# Nanobody substitutions against a DUF6922 protein

The target was a bacterial DUF6922 domain-containing protein.

Target sequence: MRKLPYFLEKYFWDVDFPGIDKKTYSAFIIERILEFGDKKSIRWMMNSFNLDEIKEVIIASRILSKKSANFWQIIFKIERDNILCFRKPSLQKQKMIWKY

Starting nanobody, numbered sequentially along the chain: QVQLVESVGGLVQPGDSLRLSCAASGPDFDDYIMAWFRQVPGKEREFVSHIWTVGFAEYADSVEGRFTISRDSAKRTVYLQMNTLAPEDTAAYYCAAMDFDIDGRTVDGEYNSWGQGTLVTVSS

Co-folded model of the target and the binder:
């Protein structure tokens, strides 16, 4: 069982939090923490997923704010030209995972 | 503003190891991304490694696997462990710091605090 720690619940307001597991929803979890996570949540993310997986979310996200993408681009030394949200208008959509 | 002081470098043989340290004075050590740069005379200063608050590190391709950056918040010190040194590693090594705010998702984008530099020579 790979349930998320309780201190992450505040970042997943729009879904059934007990129904989220780390393995099934990895990209969604990473993206949410990258955008909204505090230091404790970020430390958990860094210990819970491999670096390449986290970098790929940064690169491919259509939802990260430009501010967050810029921050993580500098931290992880990602080439700006690789980051999708810098080349396209940001999408203002919630994740499609909803409470049922 | 943080003040940075590197340890004394040295003259070593190829294949040797050397550990540099950089002491930071000032209260907010954990509010900085700490980095090492190096410069060969006549060339541009080049990135070697950096480390941030949660312990994540990035390395230049030329040193990955041989060099390790680490930090000790209690001693307010960042280290560079340099293994398997080669003549190409001969340079002045500089410690640097960049302000960031993880909660605000802001970062200066430039290293605004620098040490004096310390010479590492690997004999040919």
């Amino acid at each position: 069982m790979r349930k998320l720690p309780y201190f992450l619940e505040k970042y997943f307001w729009d879904v059934d939090f007990p129904g989220i597991d780390k393995k099934t929803y990895s990209a969604f979890i990473i993206e949410r923490i990258l955008e909204f996570g505090d230091k404790k949540s970020i430390r958990w993310m860094m210990n819970s997923f491999n670096l390449d997986e986290i970098k790929e979310v940064i690169i491919a996200s259509r939802i990260l704010s430009k501010k967050s993408a810029n921050f993580w681009q500098i931290i992880f030394k990602i080439e700006r030209d690789n980051i999708l949200c810098f080349r396209k208008p940001s999408l203002q959509k919630q994740k499609m995972i909803w409470k049922y | 503003q943080v003040q940075l002081v590197e340890s004394v470098g040295g003259l070593v043989q190829p294949g040797d190891s050397l550990r540099l340290s950089c002491a930071a004075s000032g209260p907010d050590f954990d509010d900085y991304i700490m980095a090492w740069f190096r410069q060969v005379p006549g060339k541009e200063r080049e990135f070697v490694s950096h480390i941030w608050t949660v312990g994540f590190a990035e390395y230049a391709d030329s040193v990955e696997g041989r060099f390790t950056i680490s930090r000790d918040s209690a001693k307010r010190t960042v280290y560079l462990q340099m293994n398997t040194l080669a003549p190409e590693d001969t340079a002045a090594y500089y410690c640097a710091a960049m302000d960031f705010d993880i909660d605000g998702r802001t970062v200066d984008g430039e290293y605004n605090s620098w040490g004096q530099g310390t010479l590492v020579t690997v004999s040919s």

All structures and binding changes here came from computational predictions, not from measurements.

## Step 1: I102R

I102R was predicted to impair binding severely. In the starting design, this CDR3 isoleucine rested against the target's K39 and F71. With arginine, the model could not place the nanobody reliably. Swapping a hydrophobic side chain for a positive charge beside a lysine may have been the problem.

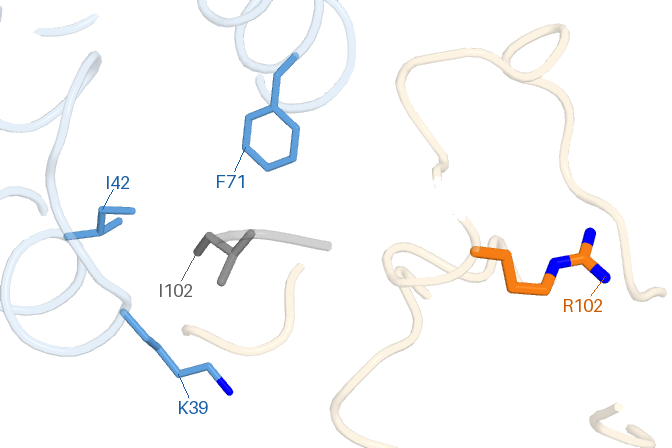
I102R overlaid on the earlier pose near target K39, I42 and F71, with the old side chain in gray, the new one in orange and target residues in blue. Dashes in these pictures mark polar contacts in a single prediction; the discussion ignores those that don't recur across predictions.

## Step 2: I33V

Predicted affinity increased with I33V. The CDR1 isoleucine had packed against target I75, which the shorter valine only grazed. Meanwhile, the nanobody's W52 gained contacts with target M46 and F76, so trimming the side chain may have let the tryptophan settle further onto this hydrophobic surface. This variant became the current lead.

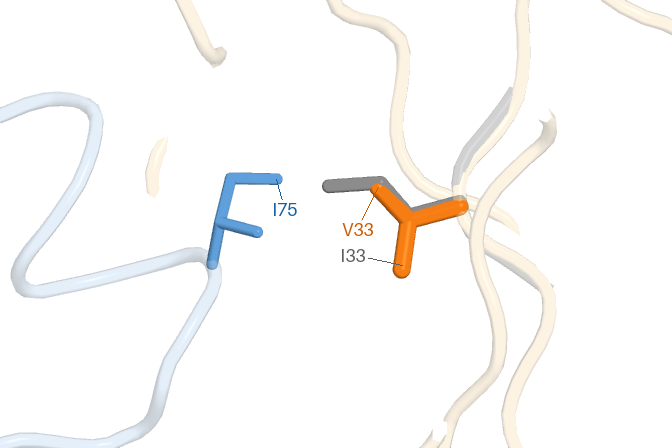
I33V beside target I75.

## Step 3: M98Q+V107T

M98Q+V107T was predicted to be strongly deleterious. In CDR3, M98 had leaned on target I74, whereas glutamine found no stable partner. T107 kept valine's contacts with target F71 and I74. Elsewhere, the nanobody's H50 lost its hydrogen bond to the target, while its D31 gained a salt bridge with target K39. Both substitutions brought polar groups to a hydrophobic patch, a plausible cost that could not be assigned to either alone.

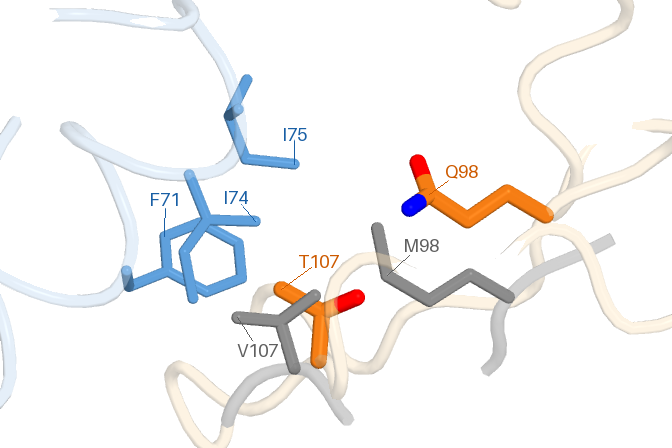
M98Q+V107T with target F71, I74 and I75.

## Step 4: V107F

With V107F, the nanobody was predicted to bind far worse. Valine had nestled against F71 and I74 on a target helix, but the phenylalanine variant had no dependable pose. Since both side chains are hydrophobic, the ring was probably too bulky for the space.

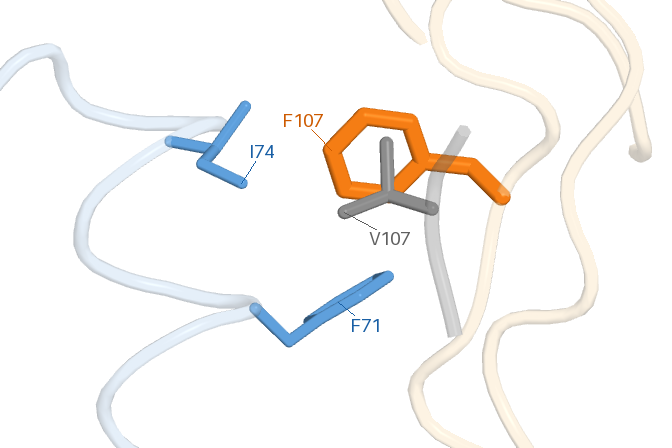
V107F next to target F71 and I74.

## Step 5: W52G+R105T

Predicted affinity fell sharply with W52G+R105T, and the binding mode became uncertain. In CDR2, W52 had covered target I42, M46, W72, I75 and F76. In CDR3, R105 had hydrogen-bonded to the backbone of target I33, L34 and G37 while lying against F71. Glycine offers no comparable surface and threonine lacks arginine's reach, so either change could have been responsible.

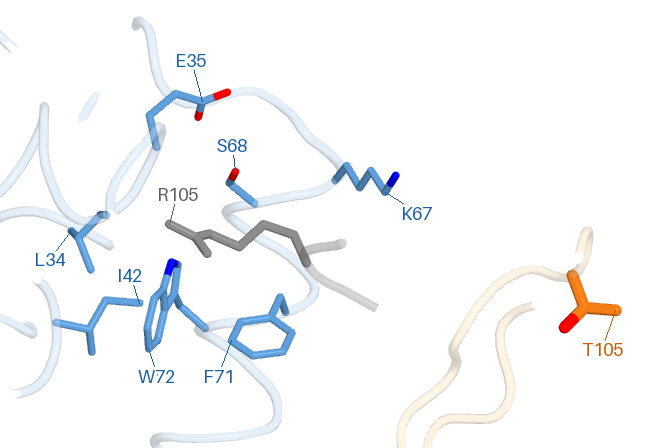
R105T overlaid on the earlier pose, among target residues including L34, E35, F71 and W72.

## Step 6: V33S+V54I

V33S+V54I was predicted to impair binding. Serine gave up valine's light touch on target I75. In CDR2, V54 had contacted target I42 and R43, while isoleucine met I42, M46 and F76. The nanobody's W52 lost M46, W72 and F76, suggesting that isoleucine competed for the same surface, although the serine may also have mattered.

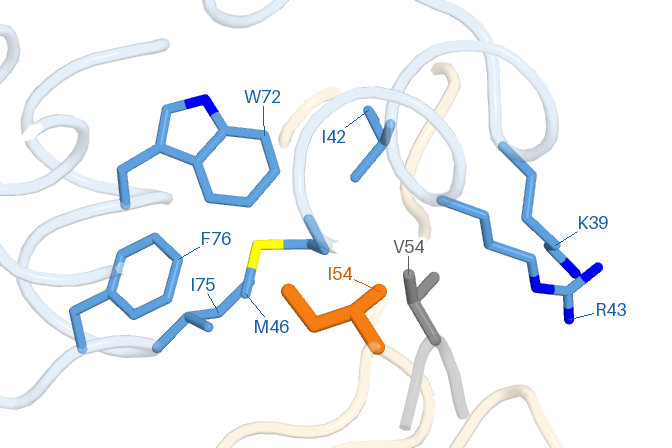
V54I near target I42, R43, M46 and F76.

## Step 7: H50K

H50K decreased predicted affinity. Lysine preserved this CDR2 histidine's hydrogen bond to the backbone of target I75, but not its packing against I75 and K77. The nanobody's F47 also lost target K77, and its E58 lost target K55 and F76. A flexible, positive side chain near K77 may have unsettled this part of the interface.

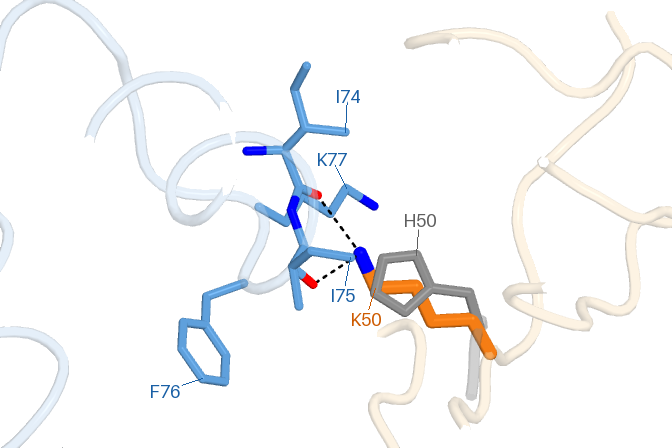
H50K with target I74, I75, F76 and K77.

## Step 8: V54E+F56Y

V54E+F56Y was predicted to be beneficial. Where valine had packed against target I42 and R43, glutamate formed a salt bridge with R43. Tyrosine kept phenylalanine's contact with target M46 and traded L51 for a hydrogen bond to N47. Both CDR2 changes supplied partners for polar target side chains, so either might have helped. The pair was carried forward into the current lead.

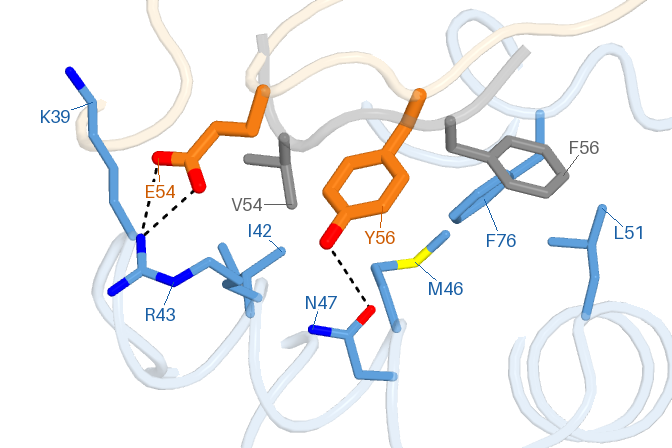
V54E+F56Y facing target R43, M46, N47 and L51.

## Step 9: V107Y

V107Y brought a large decrease in predicted affinity. Tyrosine hydrogen-bonded to target N70 and still touched I74, but gave up valine's contact with F71. The nanobody's M98 also came away from I74. As with phenylalanine, the ring seemed to fit poorly, and the new hydrogen bond did not compensate.

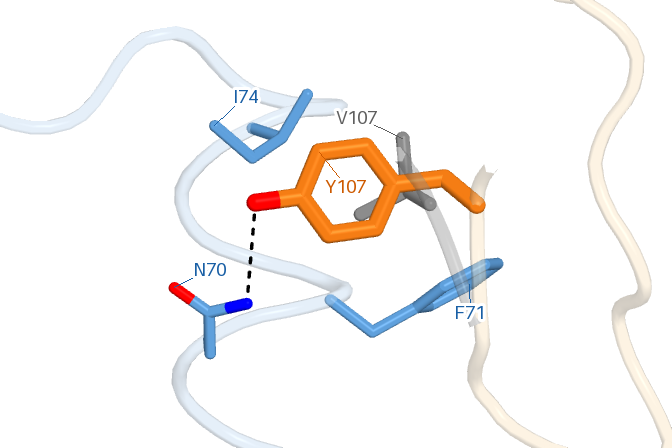
V107Y beside target N70, F71 and I74.

## Step 10: W52M+E54N

The W52M+E54N variant was predicted to bind much worse. Tryptophan had spanned target M46, W72, I75 and F76, of which methionine retained only I75. Neutral asparagine replaced glutamate's salt bridge to target R43 with glancing contacts at R43 and M46. Lost hydrophobic coverage and lost charge pairing could both have contributed.

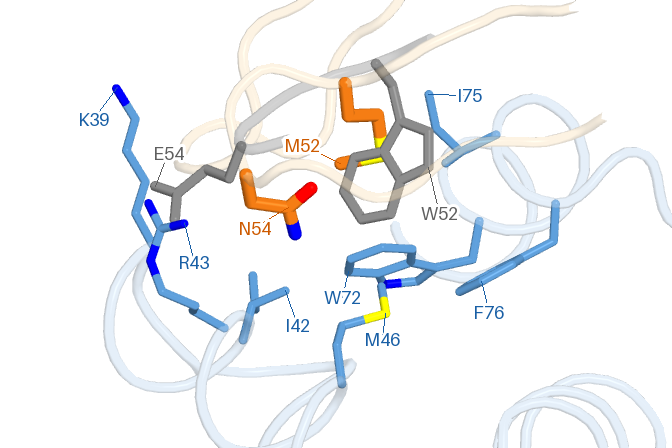
W52M+E54N near target R43, M46, W72, I75 and F76.

## Step 11: W52I+D103N

W52I+D103N was predicted to impair binding greatly, leaving no trustworthy pose. Isoleucine probably could not cover the surface that tryptophan had, and asparagine removed a CDR3 negative charge that had lain against target K39. Every replacement of W52 had fared badly, though always alongside another substitution.

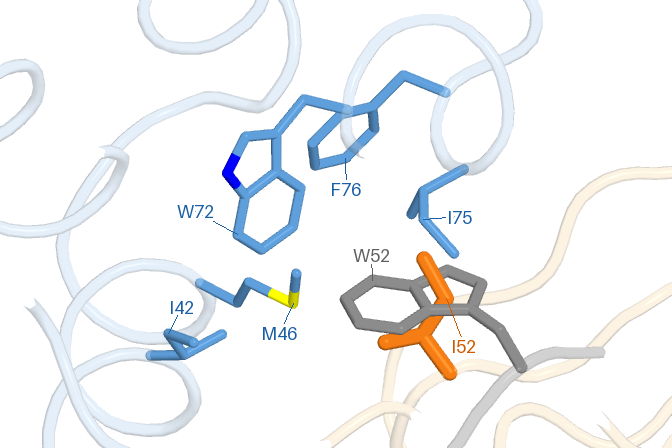
W52I with target I42, M46, W72, I75 and F76.

## Step 12: G104V

G104V was predicted to be neutral. This CDR3 position hydrogen-bonded to target K67 through its own backbone, which valine did just as glycine had. Only the nanobody's R105 lost its packing against K67. The added side chain apparently had little to engage, and the current lead kept glycine.

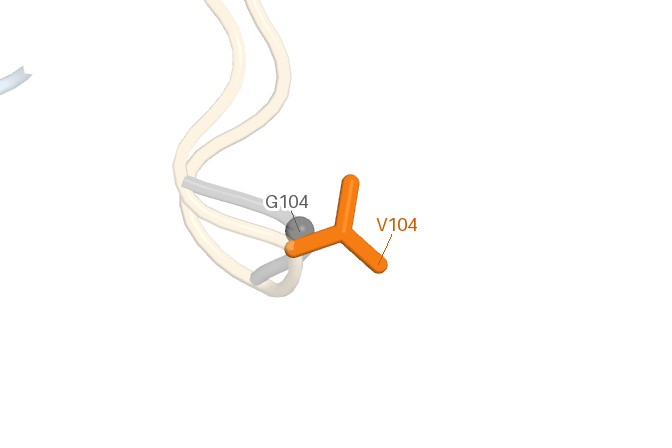
G104V, with no target residue close enough to be drawn.

## Step 13: E58K+V107S

Predicted affinity dropped steeply with E58K+V107S. In CDR2, E58 had formed a salt bridge with target K55 and touched F76 and K77. Lysine kept K77 but placed a like charge near K55, and the nanobody's H50 lost its hold on target I75. S107 still contacted target F71 and I74, with less hydrophobic surface than valine. Repulsion and poorer packing were both plausible causes.

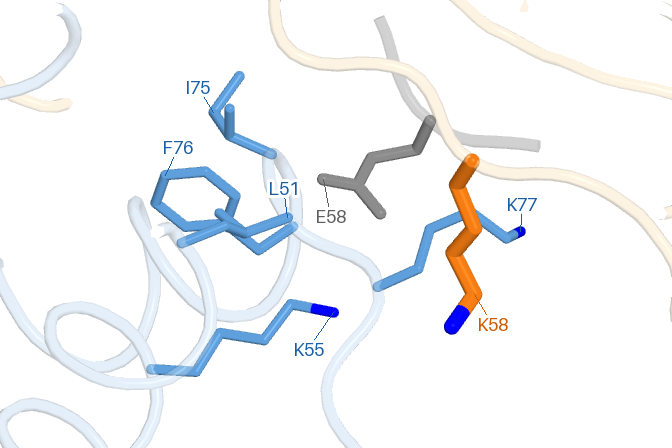
E58K near target K55, F76 and K77.

## Step 14: E58M

E58M left predicted affinity essentially unchanged. Methionine gave up the salt bridge to target K55 and the contact with K77, kept F76 and reached L51. The salt bridge therefore seemed replaceable by hydrophobic packing, implying that its loss alone did not explain step 13. Glutamate stayed in the current lead.

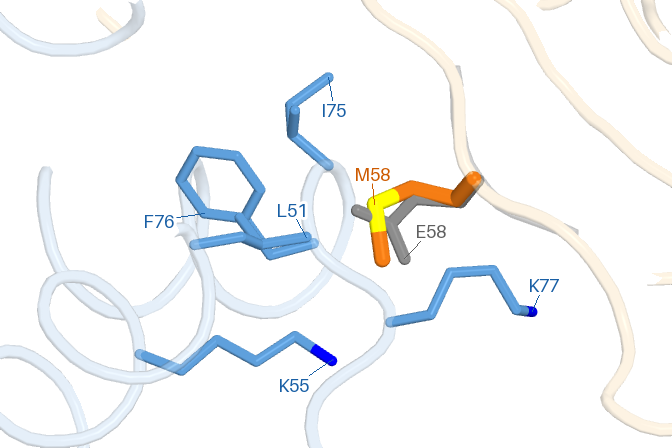
E58M with target L51, K55, F76 and K77.

## Step 15: T106A

With T106A, the nanobody was predicted to bind about as well as before. The CDR3 threonine had only brushed target K67 and F71, and alanine still brushed F71. This side chain appeared to contribute little, and the substitution was not retained.

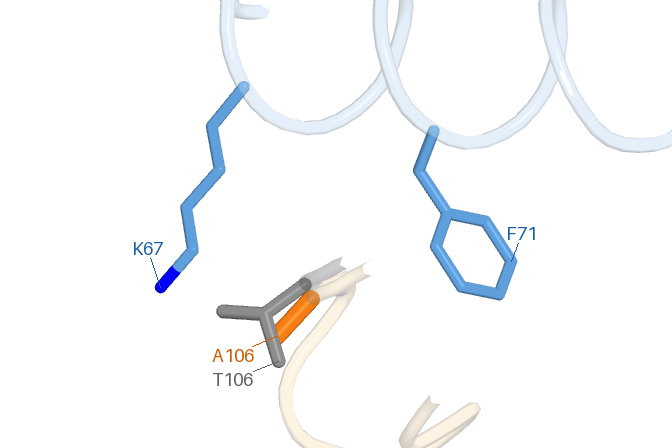
T106A beside target K67 and F71.

## Step 16: E54D+R105T

E54D+R105T was predicted to be highly deleterious, and the model could not settle on a pose. Aspartate kept the negative charge but had less reach toward target R43. Threonine removed the arginine that had bonded to the backbone of target I33, L34 and G37 and lain against K67, F71 and W72. Both variants carrying R105T lost a reliable pose, which cast suspicion on it without isolating its effect.

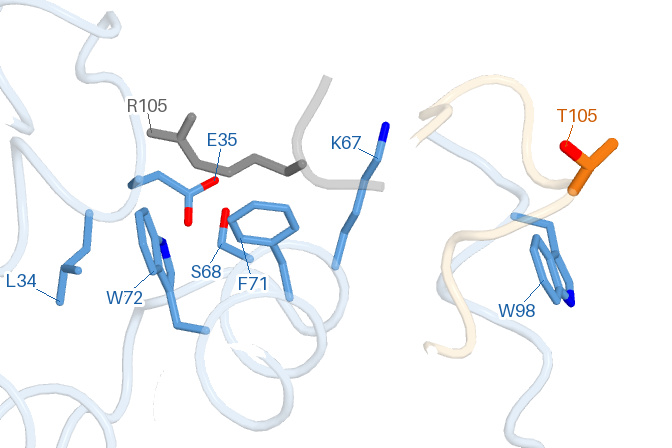
R105T overlaid on the earlier pose, near target L34, E35, K67, F71 and W72.

## Step 17: G55L

G55L was predicted to improve binding. The CDR2 glycine had made no consistent contact, whereas leucine packed against target R43, whose side chain has a nonpolar stem. The nanobody's T53 now touched target K39, and its E54 added a salt bridge to that lysine. Its W52 exchanged target M46 and F76 for F71, and its Y56 lost the hydrogen bond to N47. The closer engagement of K39 and R43 apparently outweighed these losses, and the variant became the current lead.

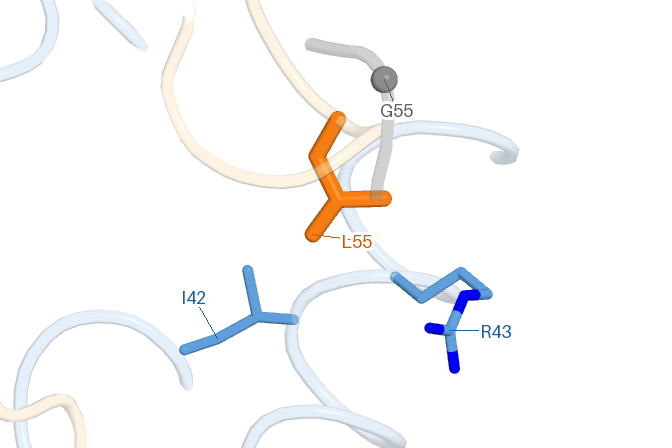
G55L next to target I42 and R43.

## The final design

The best design overall carried I33V+V54E+G55L+F56Y. It was predicted to bind far better than the starting nanobody, with a confidently modelled interface.

Final sequence: QVQLVESVGGLVQPGDSLRLSCAASGPDFDDYVMAWFRQVPGKEREFVSHIWTELYAEYADSVEGRFTISRDSAKRTVYLQMNTLAPEDTAAYYCAAMDFDIDGRTVDGEYNSWGQGTLVTVSS

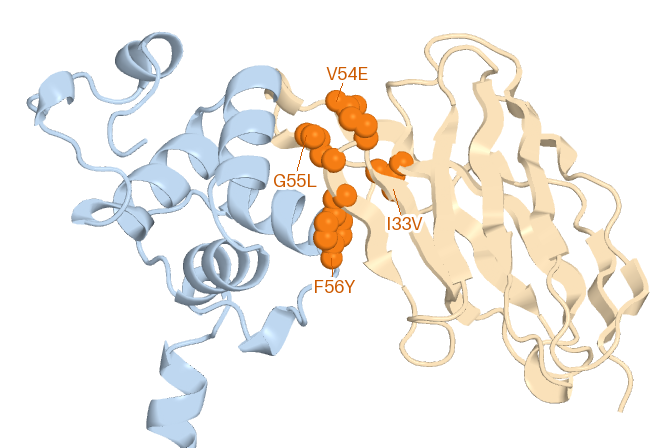
The final complex, with the target in pale blue, the nanobody in pale orange and side chains that differ from the start as orange spheres.

## What this target wants from a binder

The predictions favored hydrophobic coverage of the target's helices, flanked by polar contacts. The nanobody's W52 lay across target I42, F71, W72 and I75, with Y56 covering M46, L51, I75 and F76. Its M98, F100 and V107 shared the patch around target F71 and I74. Position 107 seemed to need a compact, nonpolar side chain, and valine was preferred to isoleucine at 33.

Around that core, the favored design used R105 to reach the backbone of target I33, L34 and G37, and H50 to bond to the backbone of I75. Target K39 and R43 were met by an acidic E54, with hydrophobic L55 against R43 and I102 against K39. There was some freedom at nanobody positions 58, 104 and 106, which tolerated methionine, valine and alanine respectively.

The predictions argued against aromatic rings at 107 and against new positive charges near target lysines, as at 50 and 102. Lysine at 58, smaller residues at 52 or 105, and polar ones at 98 or 107 also looked best avoided, although that evidence came only from paired substitutions.